A minibinder against an actinomycete copper(I)-binding protein

The starting design is a 66-residue minibinder that lies against a copper(I)-binding protein from Actinomycetes, pairing strand to strand with it. All structures and outcomes described here come from computation, and none has been measured.

Target sequence: MASPVEAQLILCDAAQAESGKVHMLGAGWSFTTSPTAPHAVAVLMKVPWDRANQPLPLKLQLLDSDGKPVSISAPDGQAATIATEAQIEVGRPPGLAHGSMLDASFALNIPPLPLQPGRYEWRLSFAEQEYTAPFTVMPTGGRPAF

Starting design: MSKKFKKQVLDNVSDDEFSGWEATLEKESDTTLTATYKNDYIKIRQILEEPYITDDGEVFFPLLSI

Modelled complex:
């Protein structure tokens, strides 16, 4: 049994990966408007030492409250989902101790989406693990909580 | 695969934003491309499909910020 991977998903107003790190603006929200403002999903991953130098699959997708892919009408009349697939392979930097976790990160910047009010989640499948970042799209004209 | 989509992907792969990374592009099918990004320690192979076009006419590429 291979050592498990690790990841965190963080919702941001914007994010940019650089130099092995992710710069995040407006991180940590879970409520937004309809249509959604531009936002980002920051993905912080750790790869165990014994899984270095091999491709690991990942998929990041937007799902509705039923766990189904969100579908958006494209201008050409076709339906589209909001997802990306990749494989990531991480090497072992010289001088790093055996058994160290290996850092990998990226961000996905998302344009405004015409989502109906409701519950949604970004879901990451990374190797054999699954991670989520849930959020709610608020109805227009909501009442104050206080 | 449309000419506009191919051009936009090629422009993004060759952009300065990949400075310090080596990037290559490979056609997988009529509607998909594979972009491979590599530096000294990380290699990412991303599958790119026909993009979503926003209401204001911008093309959404699910390109990773790396």
């Amino acid at each position: 049994m291979a050592s498990p991977v690790e990841a965190q998903l963080i919702l941001c107003d914007a994010a940019q990966a650089e130099s092995g790190k992710v710069h995040m603006l407006g991180a940590g929200w879970s409520f937004t408007t309809s249509p959604t403002a531009p936002h980002a999903v920051a993905v912080l991953m750790k790869v165990p030492w014994d899984r270095a130098n091999q491709p690991l699959p990942l998929k990041l997708q937007l799902l509705d409250s039923d766990g189904k892919p969100v579908s958006i009408s494209a201008p050409d009349g076709q339906a589209a989902t909001i997802a990306t697939e990749a494989q990531i392979e991480v090497g072992r930097p010289p001088g790093l101790a055996h058994g160290s976790m290996l850092d990998a990160s990226f961000a996905l910047n998302i344009p405004p989406l015409p989502l109906q009010p409701g519950r949604y989640e970004w879901r990451l499948s990374f190797a054999e693990q699954e991670y989520t970042a849930p959020f709610t799209v608020m109805p227009t004209g909501g009442r104050p909580a206080f | 695969m449309s000419k506009k989509f191919k051009k936009q992907v090629l422009d993004n792969v060759s952009d300065d934003e990949f400075s310090g990374w080596e990037a290559t592009l490979e056609k997988e099918s009529d509607t998909t491309l594979t972009a491979t990004y590599k530096n000294d320690y990380i290699k990412i192979r991303q599958i790119l499909e026909e993009p979503y076009i926003t209401d204001d006419g911008e093309v959404f590429f699910p390109l990773l910020s790396i």

The binder's third strand and the loop before it make backbone hydrogen bonds with the target's Glu85, Gln87, Glu89 and Gly91, while its fourth strand pairs with the target's Ala107. Binder side chains rest on a largely nonpolar target surface that includes Ile88, Phe106, Ile110 and Pro111. Each variant is made from the working design, the best one so far, and compared with it.

The first variant combines K43Q and L63D. Binder Lys43 pairs through its backbone with target Glu89, and binder Leu63 only grazes target Ala107 and Leu108. The prediction is essentially unchanged, and the starting design stays. Gln43 keeps the pairing, and Asp63 makes a backbone bond to target Asn109. Neither bond uses a side chain, which may explain the tolerance.

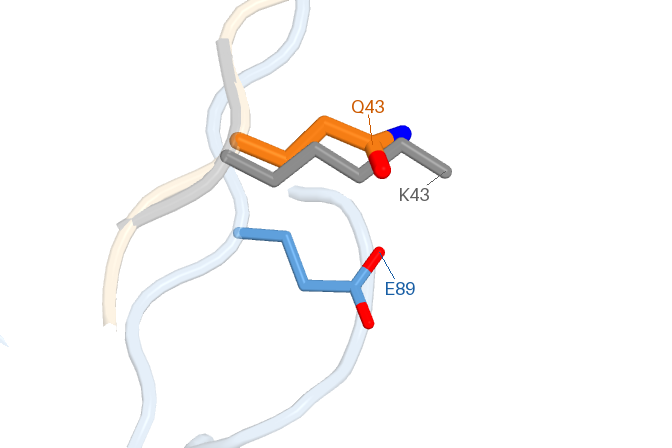
K43Q beside target Glu89, with the old side chain in gray, the new one in orange and target residues in blue. These views use one predicted model apiece and draw its polar contacts as dashes; only those that persist from model to model count as bonds in the text.

F60Y adds a hydroxyl to a binder loop residue that lies against target Ile110 and Pro111. The variant draws level in silico and is not kept. Tyr60 retains Pro111 but loses Ile110, so either aromatic ring seems to serve.

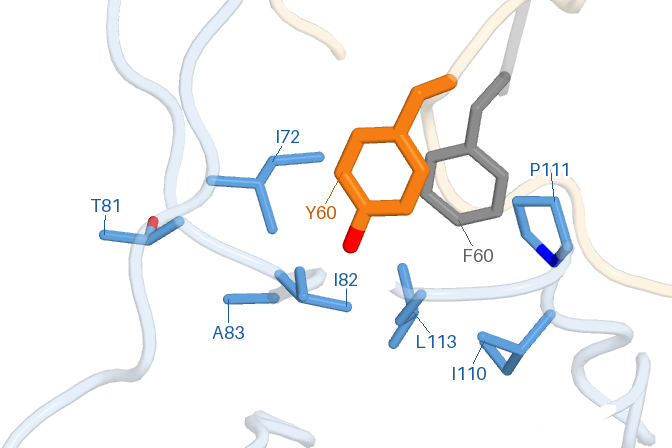
F60Y among target residues including Ile82, Ile110 and Pro111.

K43Q is next made alone, at the position whose backbone pairs with target Glu89. Predicted binding is about the same, and lysine stays. The backbone bond persists, suggesting that a positive charge beside this glutamate contributes little.

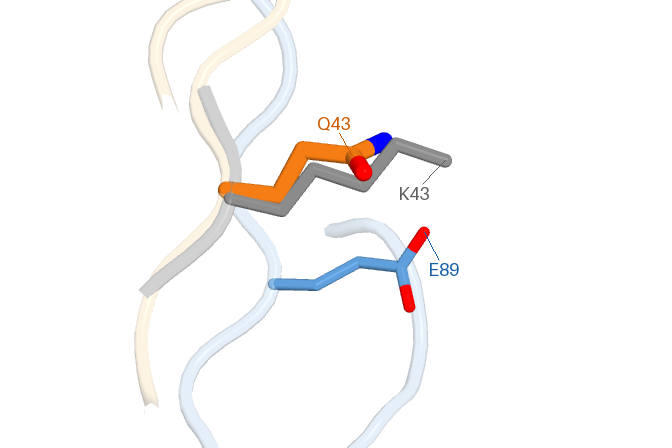
K43Q next to target Glu89.

Y41I, I42K and Q46H come together. Binder Tyr41 bonds through its backbone to target Gly91 and covers Pro93 and Pro94, binder Ile42 touches target Ile88, and binder Gln46 hydrogen-bonds to target Thr84 and rests on Ala86. This variant is predicted to bind far worse and is dropped. It has no reliable placement on the target. Losing the ring over the prolines or bringing a charge to Ile88 could be responsible, but the effects cannot be separated.

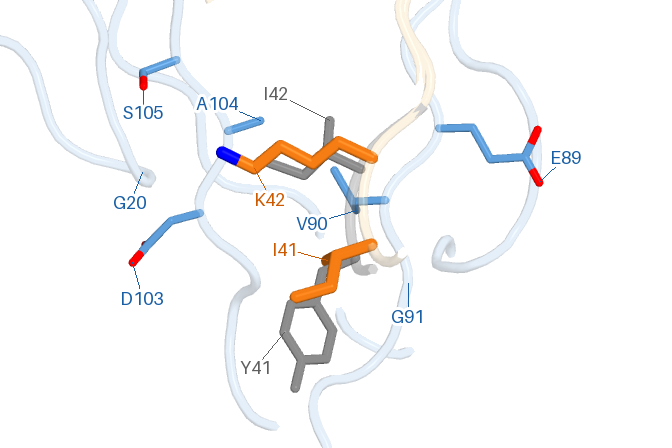
Y41I and I42K near target Glu89, Val90, Gly91 and Ala104.

I42T puts a smaller, more polar residue in place of the isoleucine touching target Ile88. It neither gains nor loses in the prediction and is set aside. Thr42 still reaches Ile88, probably because threonine keeps the branched shape and a methyl group.

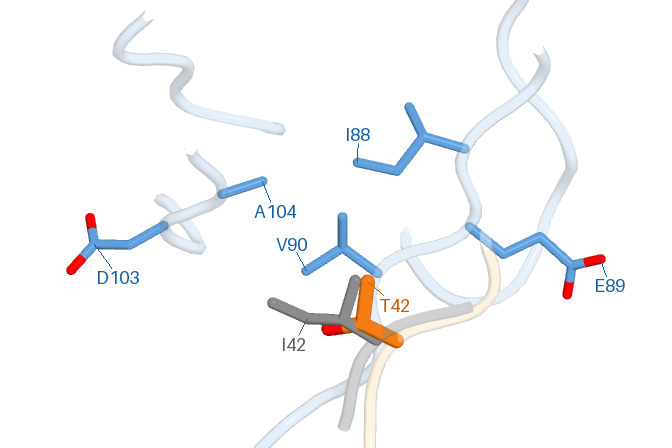
I42T with target Ile88, Val90 and Ala104.

T54Y enlarges a binder loop residue that leans on target Pro111. The computed outcome is much the same, so threonine remains. Tyr54 also meets Pro111. Elsewhere the binder's N-terminal end gains contact with target Pro75 and Asp76, while contacts with target Pro93 and Ala107 are lost, and these shifts may offset each other.

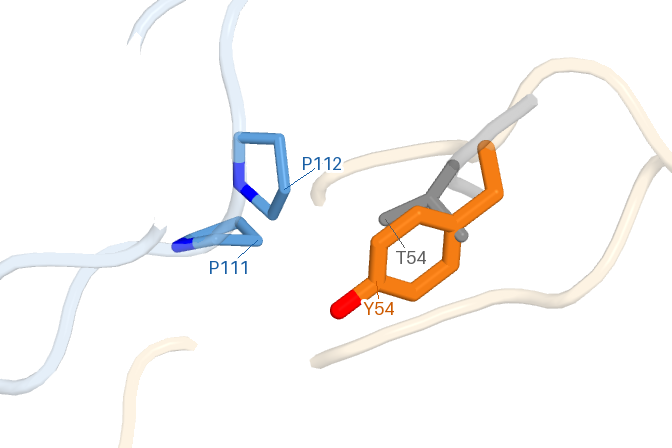
T54Y beside target Pro111 and Pro112.

Q46E places a charge on the binder side chain that bonds to target Thr84 and touches Ala86. It performs on a par with the working design in silico and is not adopted. Glu46 loses Ala86 but keeps the bond to Thr84, as an amide and a carboxylate can both accept a hydrogen bond.

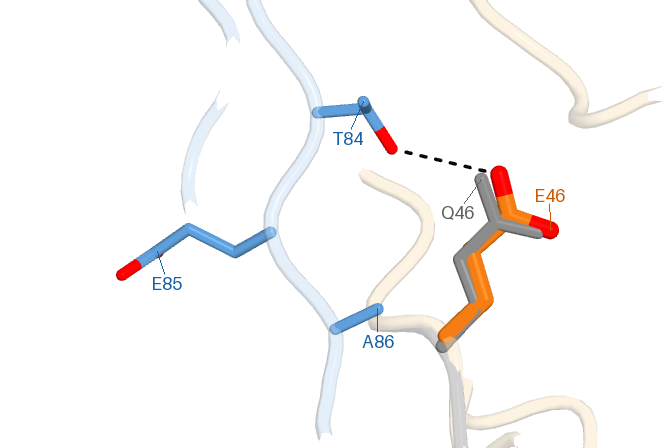
Q46E alongside target Thr84, Glu85 and Ala86.

F60I is paired with I66E. Binder Phe60 sits on target Ile110 and Pro111, and the terminal Ile66 just brushes target Ala17, Glu18 and Phe106. The pair comes out far behind in the prediction and is discarded. No dependable complex emerges. Isoleucine may cover the proline less well than a ring does, or the new acid may be unwelcome near target Glu18.

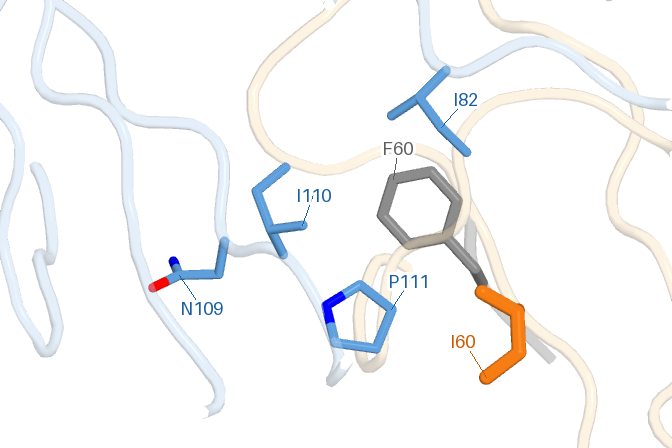
F60I, laid onto the earlier design's pose, near target Ile82, Ile110 and Pro111.

P62I changes a binder loop residue just before the fourth strand, where proline touches only target Thr84. The variant is predicted to bind better and becomes the working design. Ile62 reaches target Ile82, Ala83, Thr84, Leu108, Ile110 and Trp122, apparently filling a hydrophobic pocket that the compact proline leaves open. Binder Ser14, Asp16 and Ser19 also gain hydrogen bonds to the target backbone at Ala17 and Ser19.

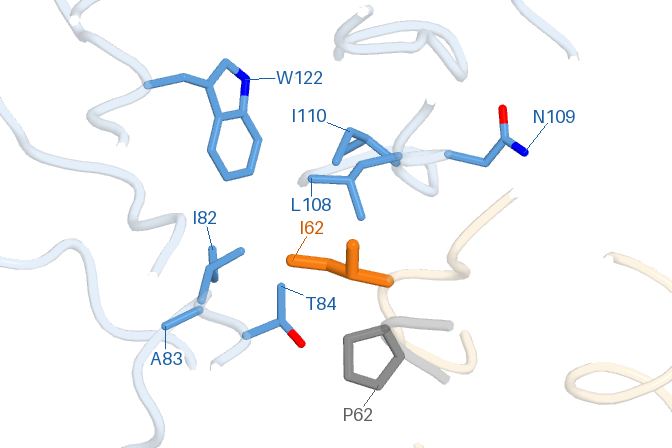
P62I among target Ile82, Ala83, Thr84, Leu108, Ile110 and Trp122.

The next variant carries I42A, Y52K and I66L. In the working design, binder Ile42 contacts target Ile88 and Ala104, binder Tyr52 lies on target Ala74, Pro75 and Ala80, and binder Ile66 meets target Phe106. It underperforms in silico and is rejected. Ala42 and Leu66 hardly reach the target, and Lys52 keeps Ala80 but trades its other contacts for a hydrogen bond to target Gln78. The bonds from binder Ser14, Asp16 and Ser19 disappear too. Thinner nonpolar packing is a plausible cause.

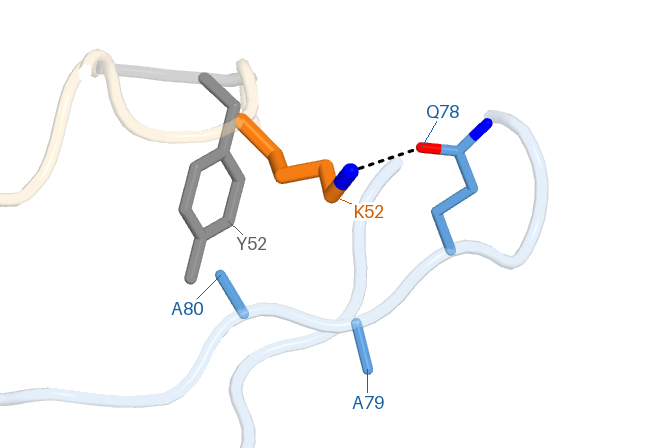
Y52K near target Gln78, Ala79 and Ala80, with the old binder laid onto the new pose.

I44V and F60M alter binder Ile44, which touches target Ile88, and binder Phe60, now nestled among target Ile72, Ile82, Pro111 and Leu113. The prediction puts this variant behind, and it is not retained. Val44 still touches Ile88, whereas Met60 meets only target Pro111 and Pro112, and the bonds from binder Ser14, Asp16 and Ser19 are again lost. The missing ring is the likelier cause, though it is not tested alone.

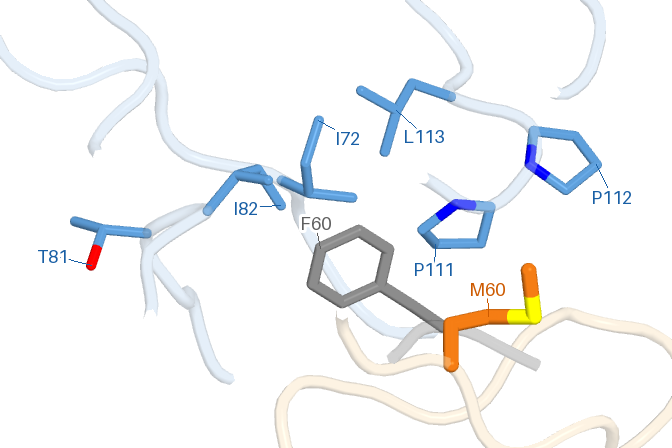
F60M with target Ile72, Ile82, Pro111, Pro112 and Leu113.

I44K and S65R introduce positive charges on both pairing strands. Binder Ile44 rests on target Ile88, while binder Ser65 hydrogen-bonds to the backbone of target Ala17 and pairs closely with Ala107. Predicted binding is far worse, and the working design stands. The model cannot settle on a bound arrangement. Lysine probably suits the nonpolar Ile88 poorly, and arginine may be too long for the serine's place.

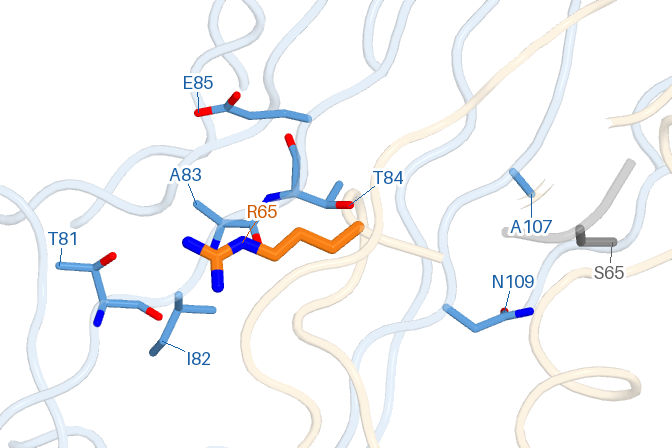
S65R, laid onto the earlier design's pose, with target residues including Thr84, Ala107 and Asn109.

T34V, Q46H and F61P follow. Binder Thr34 has no consistent target contact, binder Gln46 bonds to target Thr84 and touches Ala86, and binder Phe61 skims target Asn109 and Pro111. This variant outperforms the working design in silico, and all three substitutions are carried forward. His46 keeps the Thr84 bond, Val34 stays off the interface, and Pro61 remains marginal. The third strand gains contacts with target Glu85, Ala86 and Gln87, while the bonds from binder Ser14, Asp16 and Ser19 vanish, so those appear dispensable. Valine may stabilize its strand and proline may stiffen its loop, but no single substitution can be credited.

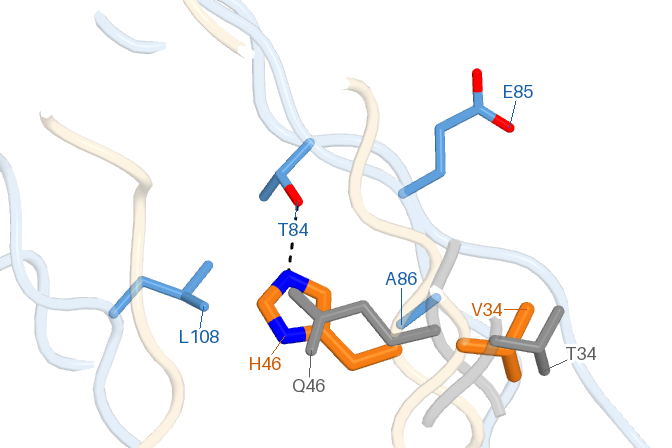
Q46H and T34V, shown with target Thr84, Glu85, Ala86 and Leu108.

D16I is combined with I44V. Binder Asp16, in a helix, now makes no lasting target contact, and binder Ile44 touches target Ala86 and Ile88. The pair comes out ahead in the prediction and enters the working design. Ile16 stays clear of the target and Val44 keeps only Ile88, while binder Ile62 regains target Trp122 and binder Ser65 sits closer against target Ala107. The contacts offer no clear explanation, and since I44V also appears in a variant that fell behind, valine cannot be assumed to help by itself.

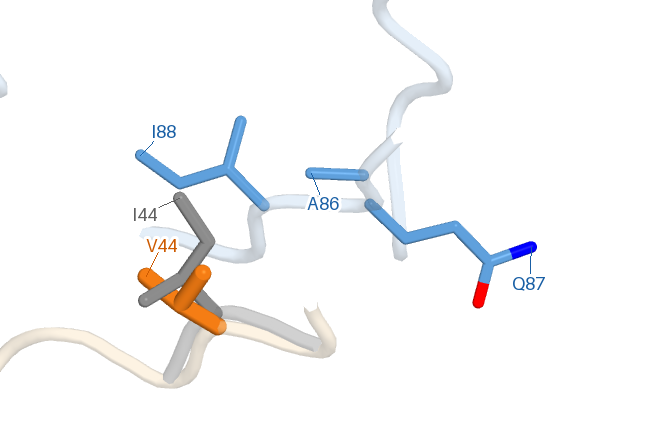
I44V beside target Ala86, Gln87 and Ile88.

R45H and S65F replace binder Arg45, whose backbone pairs with target Gln87, and binder Ser65, which bonds to target Ala17 and Ala107. The variant underperforms by a wide margin in silico and is dropped. His45 preserves the pairing, but Phe65 loses both of the serine's bonds, and binder Ile62 parts from target Trp122. A bulky ring may push the fourth strand out of place.

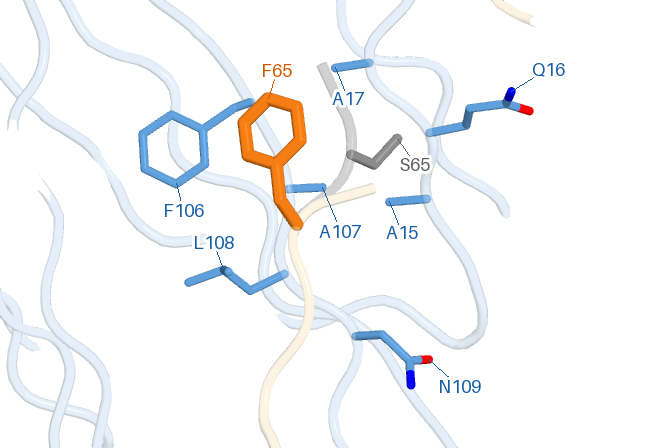
S65F near target Ala17, Phe106, Ala107 and Asn109.

V44I and I62N restore isoleucine opposite target Ile88 and replace the binder isoleucine that contacts target Ala83, Thr84, Leu108, Ile110 and Trp122. The result is predicted to bind worse and is not kept. Ile44 still meets Ile88, but Asn62 offers only a hydrogen bond to Thr84. That polar bond probably cannot repay the lost hydrophobic packing, in keeping with the effect of P62I alone.

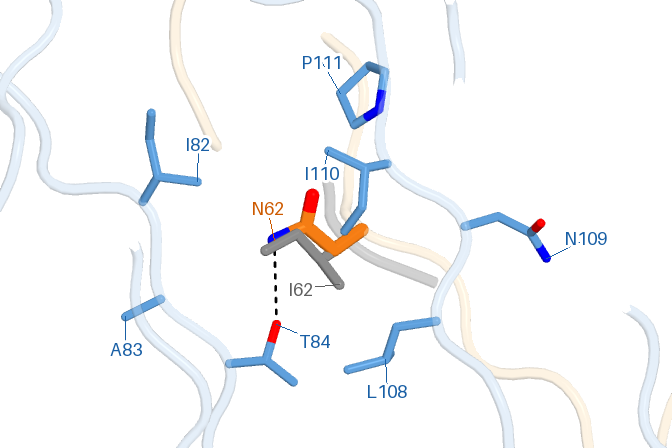
I62N among target Ala83, Thr84, Leu108 and Ile110.

R45T, D56T and S65F change binder Arg45, paired with target Gln87, binder Asp56, which has no regular target contact, and binder Ser65, bonded to target Ala17 and Ala107. The variant comes out behind in the prediction, leaving the working design in place. Thr45 keeps its pairing and Thr56 stays away from the target. Here Phe65 holds the Ala107 backbone bond and touches target Asn109, yet the Ala17 bond and the contact of binder Ile62 with Trp122 are lost again. This points to S65F, although both variants containing it also remove Arg45.

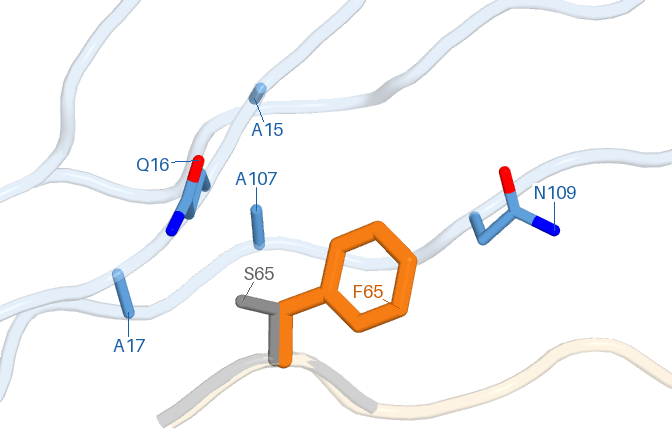
S65F with target Ala15, Ala17, Ala107 and Asn109.

The best design overall carries D16I, T34V, I44V, Q46H, F61P and P62I. It is predicted to bind far better than the starting design, and its interface is modelled with confidence.

Final design: MSKKFKKQVLDNVSDIEFSGWEATLEKESDTTLVATYKNDYIKVRHILEEPYITDDGEVFPILLSI

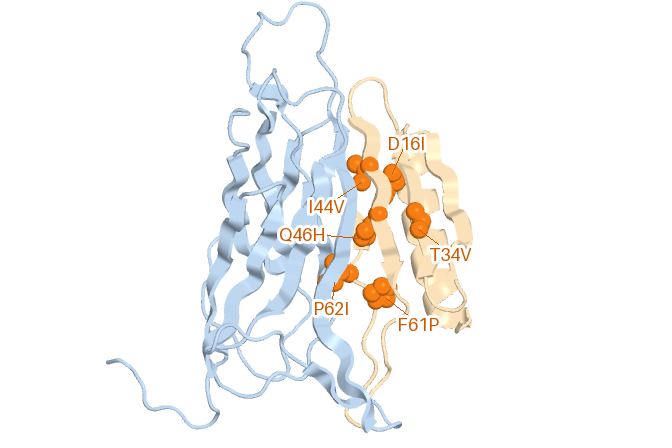
The final complex, with the target in pale blue, the binder in pale orange and side chains that differ from the start as orange spheres.

The predictions favor a binder that pairs its backbone with two target strands, using positions 41, 43, 45 and 47 along target Glu85 to Gly91, and positions 63 and 65 at target Asn109 and Ala107. The clearest side-chain preference is a branched hydrophobic residue at binder position 62, filling the pocket of target Leu108, Ile110 and Trp122. Binder positions 42 and 44 suit branched, uncharged residues against target Ile88, and position 46 suits a hydrogen-bonding partner for target Thr84. The favored designs also keep binder Leu64 against target Phe106, aromatic rings at binder positions 41, 52 and 60, and a small serine at 65 that reaches the backbone of target Ala17.

On the weaker evidence of combined substitutions, the predictions argue against charges facing target Ile88, a polar residue at binder position 62, loss of the ring at 60 and bulk at 65. Extra hydrogen bonds do not appear to make up for lost nonpolar packing on this surface.